A nanobody approaching this site on a Campylobacter type II secretion system protein meets helices on which hydrophobic side chains lie among acidic and basic ones. The chemical problem is to cover the nonpolar surface without stranding a charge or crowding the loops.

Target sequence: MNFNDILAGLGYTPNDALVDQAKRILSNADLDDAKISHILALNEKLKVFSGFVAMSNSEDVFKIKCESASKEDKDGFNDLVKEWASKYRFKVKKLDGKETYYVLGWE

Starting nanobody: QVQLVESGGGLVQAGGSLRLSCAASGRTFRIYDMAWFRQAPGKEREFVAAVTNGGSTNYADSVKGRFTISRDNAKNTVFLQMNSLKPEDTAVYYCAAELLLRGGGTDFSEAYWGQGTQVTVSS

Folding the sequences together gives this model.
Amino acid sequence: MNFNDILAGLGYTPNDALVDQAKRILSNADLDDAKISHILALNEKLKVFSGFVAMSNSEDVFKIKCESASKEDKDGFNDLVKEWASKYRFKVKKLDGKETYYVLGWE
Amino acid sequence: QVQLVESGGGLVQAGGSLRLSCAASGRTFRIYDMAWFRQAPGKEREFVAAVTNGGSTNYADSVKGRFTISRDNAKNTVFLQMNSLKPEDTAVYYCAAELLLRGGGTDFSEAYWGQGTQVTVSS
């Protein structure tokens, strides 16, 4: 899977800077094609809870974020991320006080 | 992490109807994509129908127009309404739960499975 396809799958219009950012993120978290496929599938599945996967603006990581104010959406979002991380062996860190997780790697 | 128990199977005459239920454990049911598969004696397990956590459905060609999958997230239950049953529908029907549905909605290789319920359609 090439970086343009990864970026498009996350809703970006690819360019050289975004490709370079994606390269650093994949390298930092040691993400192979199978792990990227699971991340892209998660991004699609999160939409029902107003969630998404994006590249962080402040660190070279993927973040998983929920934009909904709804308790039902937030609960579903958190349940999905926790089950996803557990089942596919991703290391994630939830940011204190935010409906946001960083993807740190895998086990 | 999810336990699935099927019910509603039995013996029915051709042309009849049955409604299968699959009860799921836990509050995380609504994040899963759910499916029904079936396995007739001497045959491989085959896809019947799926419903995503978002409500989108997919059916095998052999059951389109006759079977309807639905889910009730409040009751942690998925249903298969089977109408116009044929002897060829005779099988053990299995419920499956998959966190990430792939392969055009038919790849449940990493799914949690129930133990199945027998459906027998007599001529």

Every structure here is a prediction, and every outcome is computed from those structures, not measured. Numbering runs sequentially along each chain, with no antibody scheme. Substitutions are always in the binder, and each round is compared with the reference, the best design so far.

At the start, the binder's CDR1 loop lies against target K45, F49, D79, L80 and E83, while CDR3 reaches across to target H38, A41, W84, K87 and Y88.

Round 1. What happens with T28G in CDR1, plus L99F and L100W in CDR3?

Result: A large predicted loss, with no reliable pose. In the reference, binder T28 rests on target D79, L99 on target L80, E83, W84 and K87, and L100 on target H38, A41, K45, W84 and Y88. The rings may overfill the leucines' space, though the glycine could also be responsible.

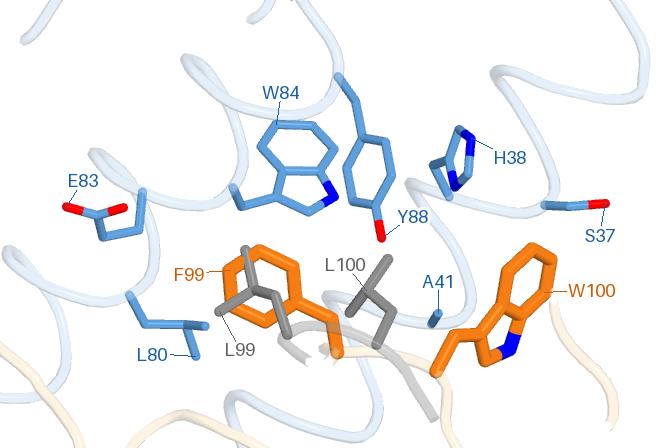
L99F and L100W near target H38, L80, W84 and Y88, with old side chains gray, new ones orange and target residues blue. Dashes in these pictures mark polar contacts in a single prediction; the text follows the consensus of the predictions, so the two can differ.

Round 2. How do L99M, L100S and R102H fare, all in CDR3?

Result: Predicted binding drops sharply, and the model cannot place the binder confidently. Binder R102 only grazes target S37 and H38, whereas both leucines lie against target W84. Small, polar serine probably cannot replace that nonpolar cover, but its effect is not isolated.

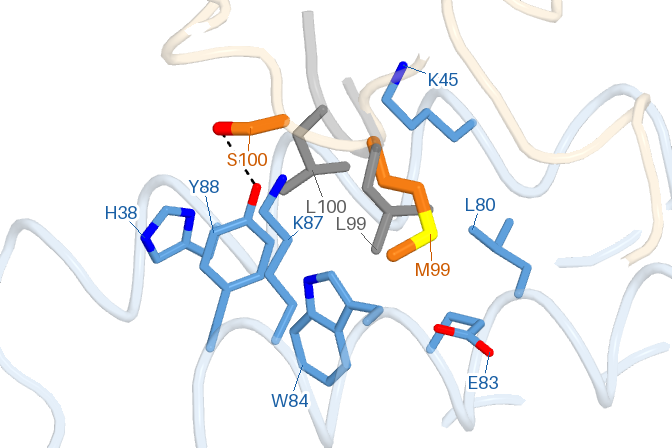
L99M and L100S near target H38, L80, W84 and Y88.

Round 3. What follows from D33G in CDR1 with Y112L in CDR3?

Result: The predicted loss is large, and no dependable pose emerges. Glycine cannot form the salt bridge that binder D33 makes with target K45, and it may loosen the loop. Binder Y112 only brushes target K87, yet either substitution could matter.

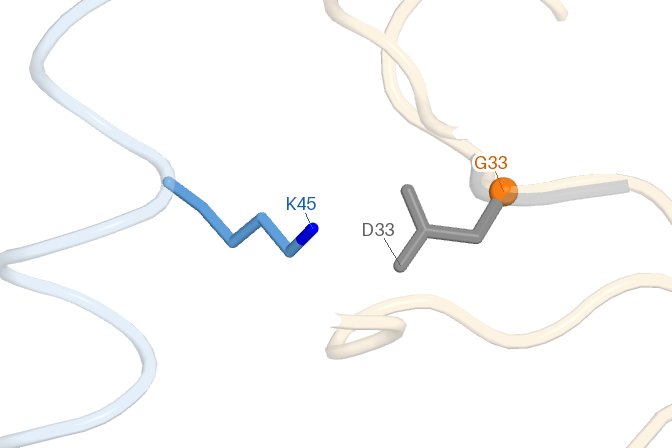
D33G beside target K45.

Round 4. What about D33T in CDR1 with R102I in CDR3?

Result: A predicted gain, and both substitutions enter the reference. Binder T33 gives up the salt bridge and hardly reaches target K45, while I102 settles against target S37 and H38, which arginine only grazed. That packing plausibly outweighs the missing charge pair, although the two changes arrive together.

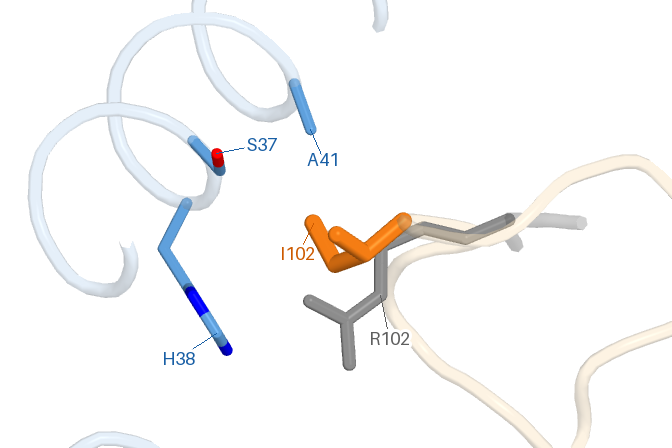
R102I near target S37, H38 and A41.

Round 5. How does the design respond to L99D alone?

Result: With a large predicted loss and no trustworthy pose. Binder L99 nestles among target L80, E83, W84, K87 and Y88, its backbone hydrogen-bonded to target K45. Aspartate would put a negative charge against nonpolar side chains and near target E83, probably at a steep cost in shed water.

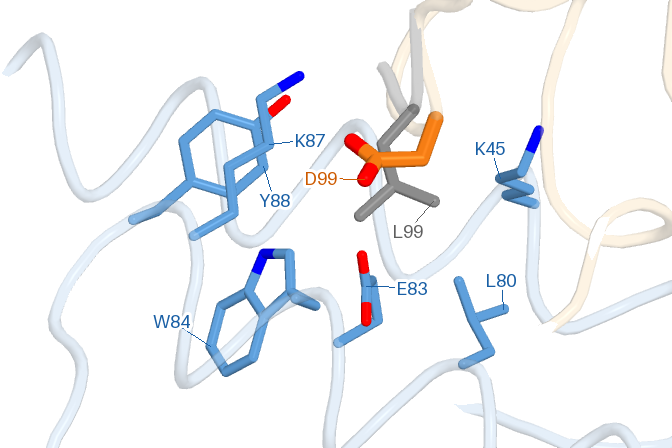
L99D overlaid on the reference pose, near target K45, L80, E83 and W84.

Round 6. What does Y112E do at the end of CDR3?

Result: It brings a predicted loss. In this reference, binder Y112 leans on target K87. Glutamate might seem a natural partner for lysine, but it makes no lasting target contact. A ring along the lysine's hydrocarbon stem appears more useful here than an opposite charge.

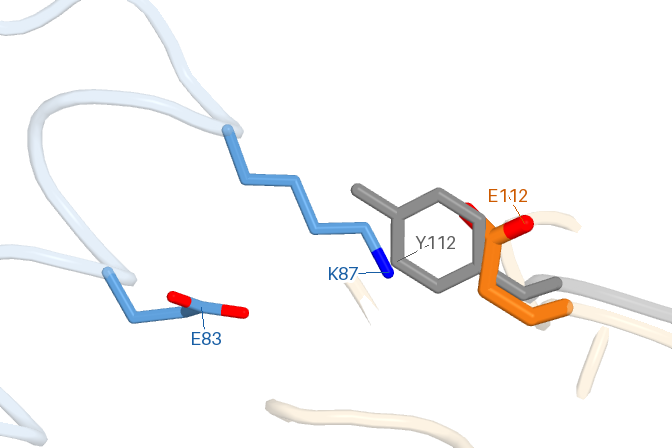
Y112E near target E83 and K87.

Round 7. Where does R30Q, in CDR1, leave the design?

Result: Behind the reference, with a predicted loss. Binder R30 skims target E72, D75, G76 and D79, while glutamine skims only G76. Arginine may draw some attraction from those three acids even without close contact, and glutamine offers nothing in exchange.

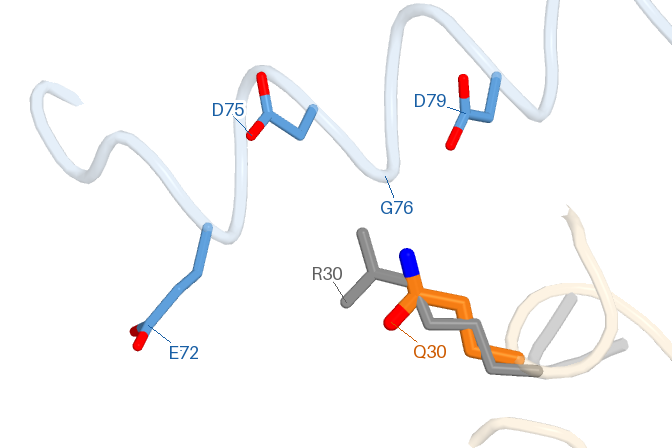
R30Q near target E72, D75, G76 and D79.

Round 8. What comes of R27Y and I31W in CDR1, together with L99Y?

Result: The model predicts a large loss and finds no convincing pose. Tyrosine cannot keep binder R27's salt bridge to target D79. Binder I31, against target F49, L80 and E83, and L99, also against target L80, both become bulky rings. Crowding and lost charge are both plausible causes.

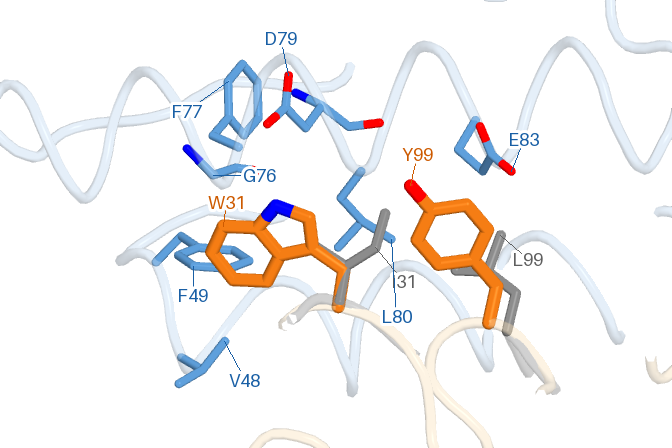
L99Y and I31W overlaid on the reference pose, near target F49, D79, L80 and E83.

Round 9. How do R30V and I31V in CDR1 combine with G54D in CDR2?

Result: They give a predicted gain, and all three are carried forward. Binder V30 trades arginine's glancing contacts for packing on target V48 and F49. Binder V31 keeps its backbone hydrogen bond to target K45 and its contact with F49 and L80, leaving E83 for K45 and V48. Binder R27 adds a salt bridge to target D75, and T28 reaches target L80, although I102 slips off target H38. Position 54 has no steady contact either way, so the likeliest explanation is that the valines reseat CDR1 on the hydrophobic patch.

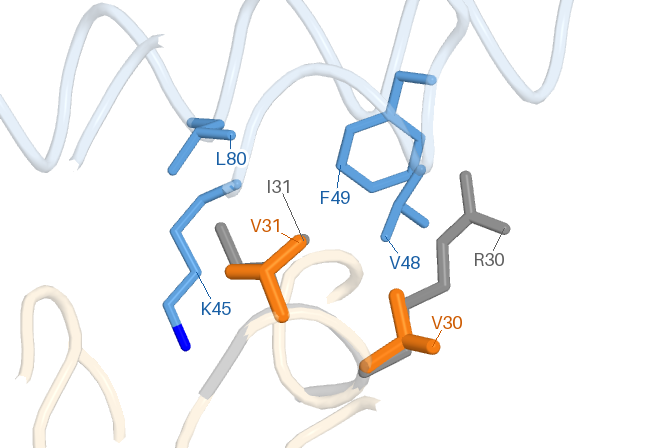
I31V and R30V near target K45, V48, F49 and L80, with the old binder overlaid on the new pose.

Round 10. What is the effect of V31I with I102F?

Result: A large loss is predicted. Binder F102 touches target S37, H38 and A41, where isoleucine has no steady contact in this reference. However, binder I31 leaves target V48 for D79 and E83, while R27 loses target D75 and T28 loses target L80. The longer side chain may displace CDR1, though phenylalanine could share the blame.

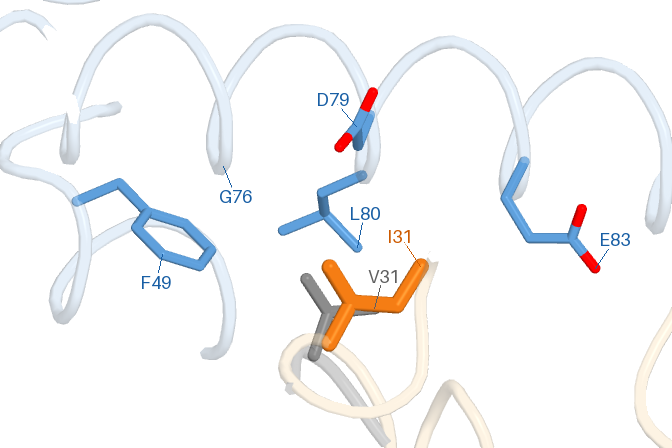
V31I near target F49, D79, L80 and E83, with the old binder overlaid on the new pose.

Round 11. What does V30T do by itself?

Result: The predicted loss is large. Threonine has nearly valine's shape, with a hydroxyl replacing one methyl, yet it abandons target V48 and F49 and only brushes D79. This patch evidently rewards nonpolar character as well as fit.

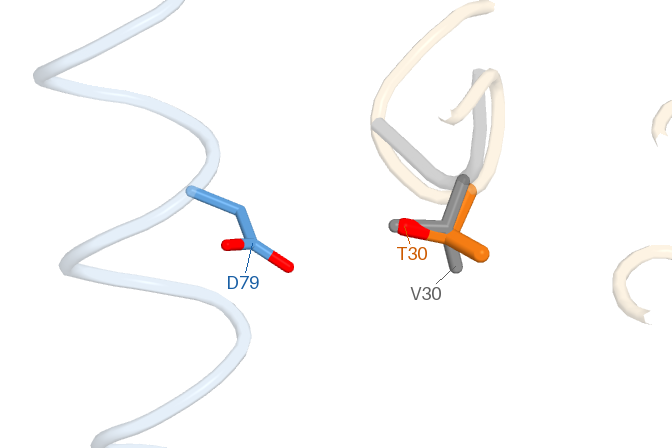
V30T near target D79, with the old binder overlaid on the new pose.

Round 12. How does Y32R in CDR1 fare alongside L99P?

Result: Predicted binding falls steeply, leaving no credible pose. In the reference, binder Y32 hydrogen-bonds to target E83, and L99 lies on target L80 and W84. Arginine could in principle pair with the glutamate, but proline shortens the side chain and constrains the backbone. Their effects cannot be separated.

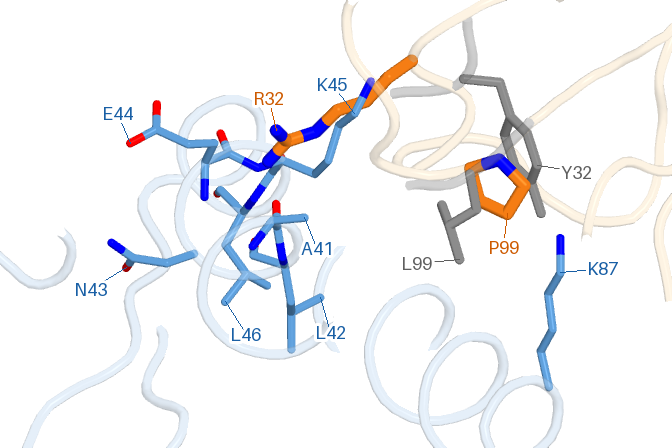
L99P and Y32R overlaid on the reference pose, near target A41, L42, K45 and K87.

Round 13. What happens when V31I is paired with L100I?

Result: A predicted loss. Binder I100 keeps leucine's contacts with target H38, A41, W84 and Y88, adding L42 and a backbone hydrogen bond to Y88. Binder I31 again leaves target V48, and T28 loses both target L80 and a hydrogen bond to target E83. The recurring shift points toward position 31, without proving it.

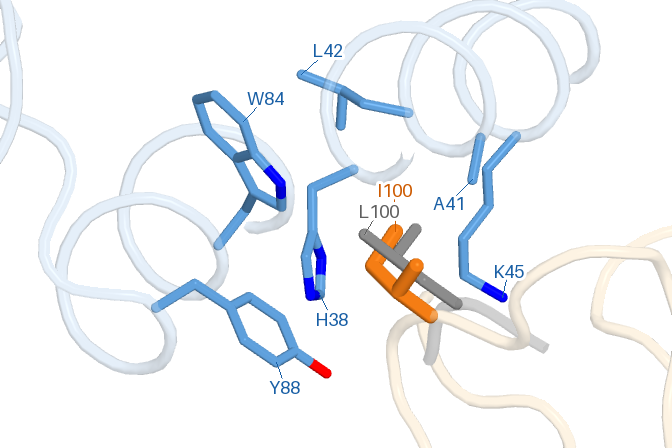
L100I near target H38, A41, L42, W84 and Y88.

Round 14. What if V30R restores the starting arginine?

Result: The reversal yields a predicted loss. Binder R30 forms a salt bridge with target D79 and a hydrogen bond to the backbone of target D75, but the packing on target V48 and F49 disappears. Binder R27 also loses its bridges to both aspartates, suggesting that the two arginines compete for the same partners.

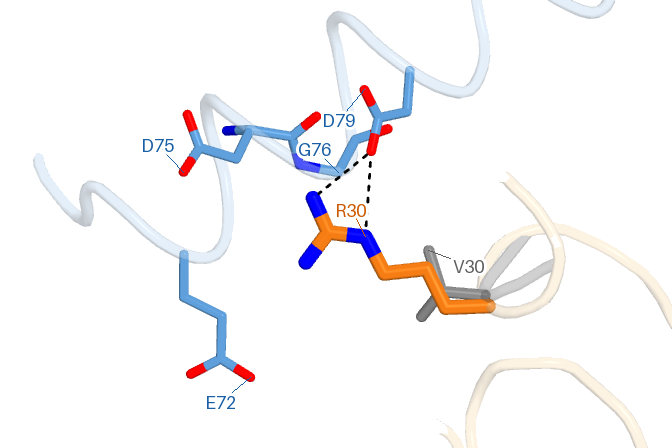
V30R near target E72, D75 and D79, with the old binder overlaid on the new pose.

Round 15. What if T33D restores the starting aspartate?

Result: This gives a predicted gain and becomes the reference. Where threonine hardly reaches target K45, binder D33 forms a salt bridge, and I102 regains target H38. Since this substitution stands alone, it suggests that the gain in round 4 came from R102I, despite D33T.

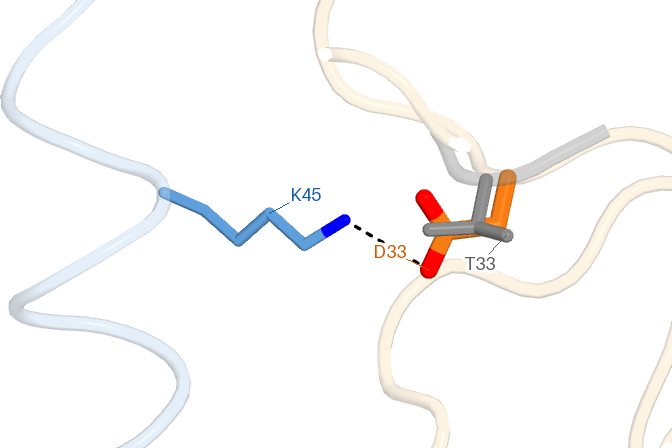
T33D beside target K45.

Round 16. How do R27N and Y32W in CDR1 perform with N53T in CDR2?

Result: Together they produce a large predicted loss. Binder N27 replaces salt bridges to target D75 and D79 with a hydrogen bond to D79. Binder W32 touches target E83 without tyrosine's hydrogen bond, and T28 loses its own bond to that glutamate. Position 53 stays marginal beside target K45, so the weakened CDR1 polar network is the likelier cause.

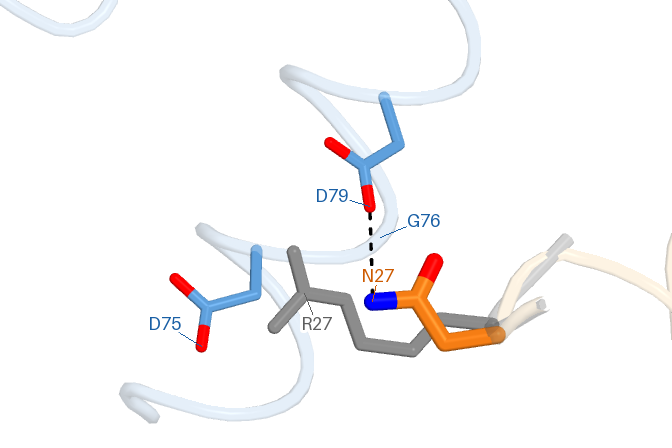
R27N near target D75, G76 and D79.

Round 17. What do R27S, D33N and Y112F do together?

Result: Another large predicted loss. Binder S27 hydrogen-bonds to target E83 instead of bridging D75 and D79, and binder N33 scarcely meets target K45. Binder F112 still rests on target K87, as tyrosine did. Neutralizing both CDR1 charges probably does the damage, in unknown shares.

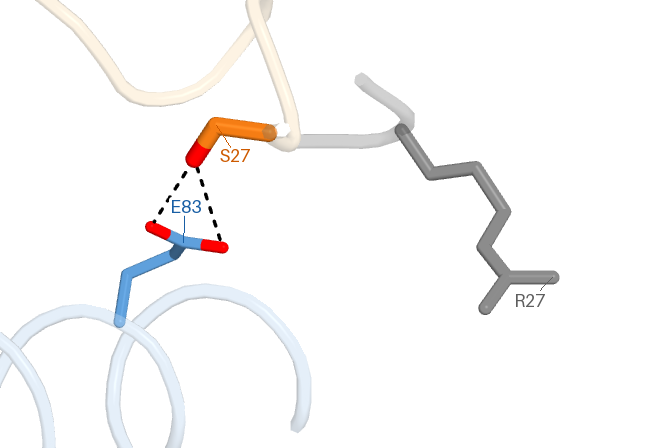
R27S near target E83, with the old binder overlaid on the new pose.

Round 18. What follows from V30R, V31I and I102R?

Result: Predicted binding suffers a large loss. Binder R30 finds a salt bridge to target E72 but leaves V48 and F49, I31 shifts toward target D79 and E83, and R102 only grazes target S37, H38 and A41. Binder R27 loses target D75 as well. One new charge pair apparently cannot repay so much lost contact.

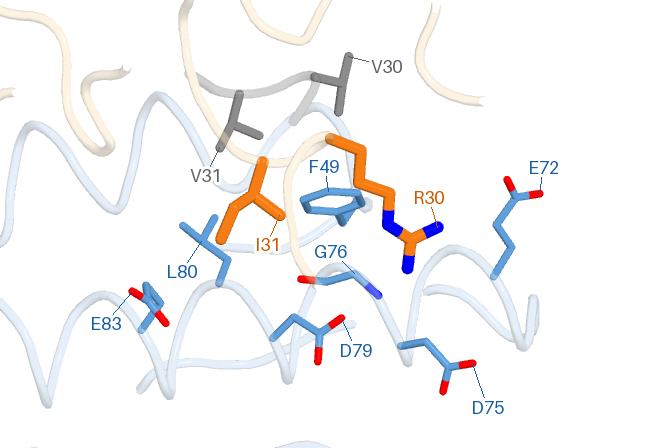
V31I and V30R near target F49, E72, D75, D79 and L80.

Round 19. How does L100F fare alone?

Result: It causes a large predicted loss. Binder L100 fits against target H38, A41 and Y88, with a backbone hydrogen bond to Y88. Phenylalanine still touches A41 and Y88 but loses both H38 and that bond. The rigid ring probably suits this space less well than a branched aliphatic chain.

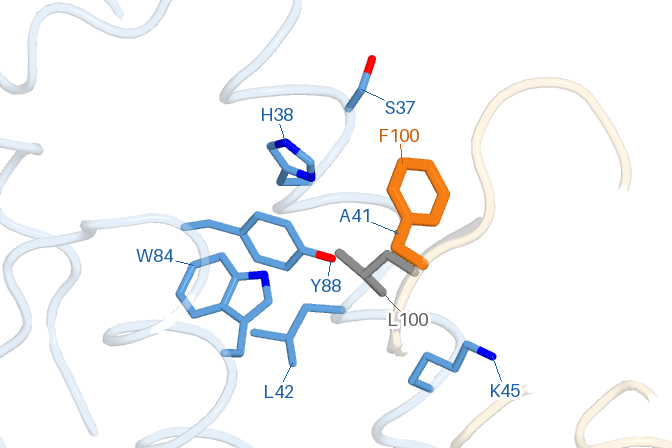
L100F near target H38, A41, W84 and Y88.

The best design overall comes from round 15. It differs from the start by R30V, I31V, G54D and R102I, with a large predicted gain and a confidently modelled interface.

Final nanobody: QVQLVESGGGLVQAGGSLRLSCAASGRTFVVYDMAWFRQAPGKEREFVAAVTNDGSTNYADSVKGRFTISRDNAKNTVFLQMNSLKPEDTAVYYCAAELLLIGGGTDFSEAYWGQGTQVTVSS

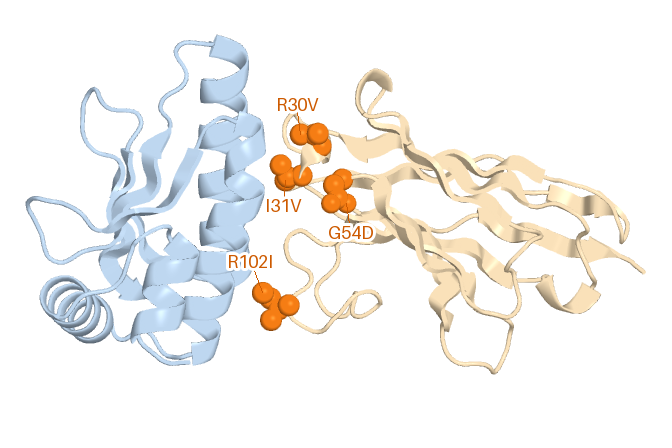
The whole final complex, with the target pale blue, the binder pale orange and side chains that differ from the start as orange spheres.

For this target, the predictions favor compact aliphatic side chains bordered by specific polar pairs. On the binder, that means valines at 30 and 31 against target V48 and F49, leucine at 99 against target L80, W84 and Y88, leucine at 100 against target H38, A41 and Y88, and isoleucine at 102 against target S37 and H38.

Around that core, they favor binder R27 for target D75 and D79, D33 for target K45, T28 and Y32 for target E83, and an aromatic ring at 112 on target K87. Binder E98 and E110 also hold target K87, though neither is varied, and D54 has no demonstrated role.

The predictions argue against a charge at binder 99, a ring at 100, polar residues at 30, glutamate at 112 and removing the charge at 33. With less certainty, because these changes only come in combinations, they also disfavor larger side chains at 31, rings at 99 and neutral residues at 27. An added contact appears worthwhile only when the surrounding ones survive it.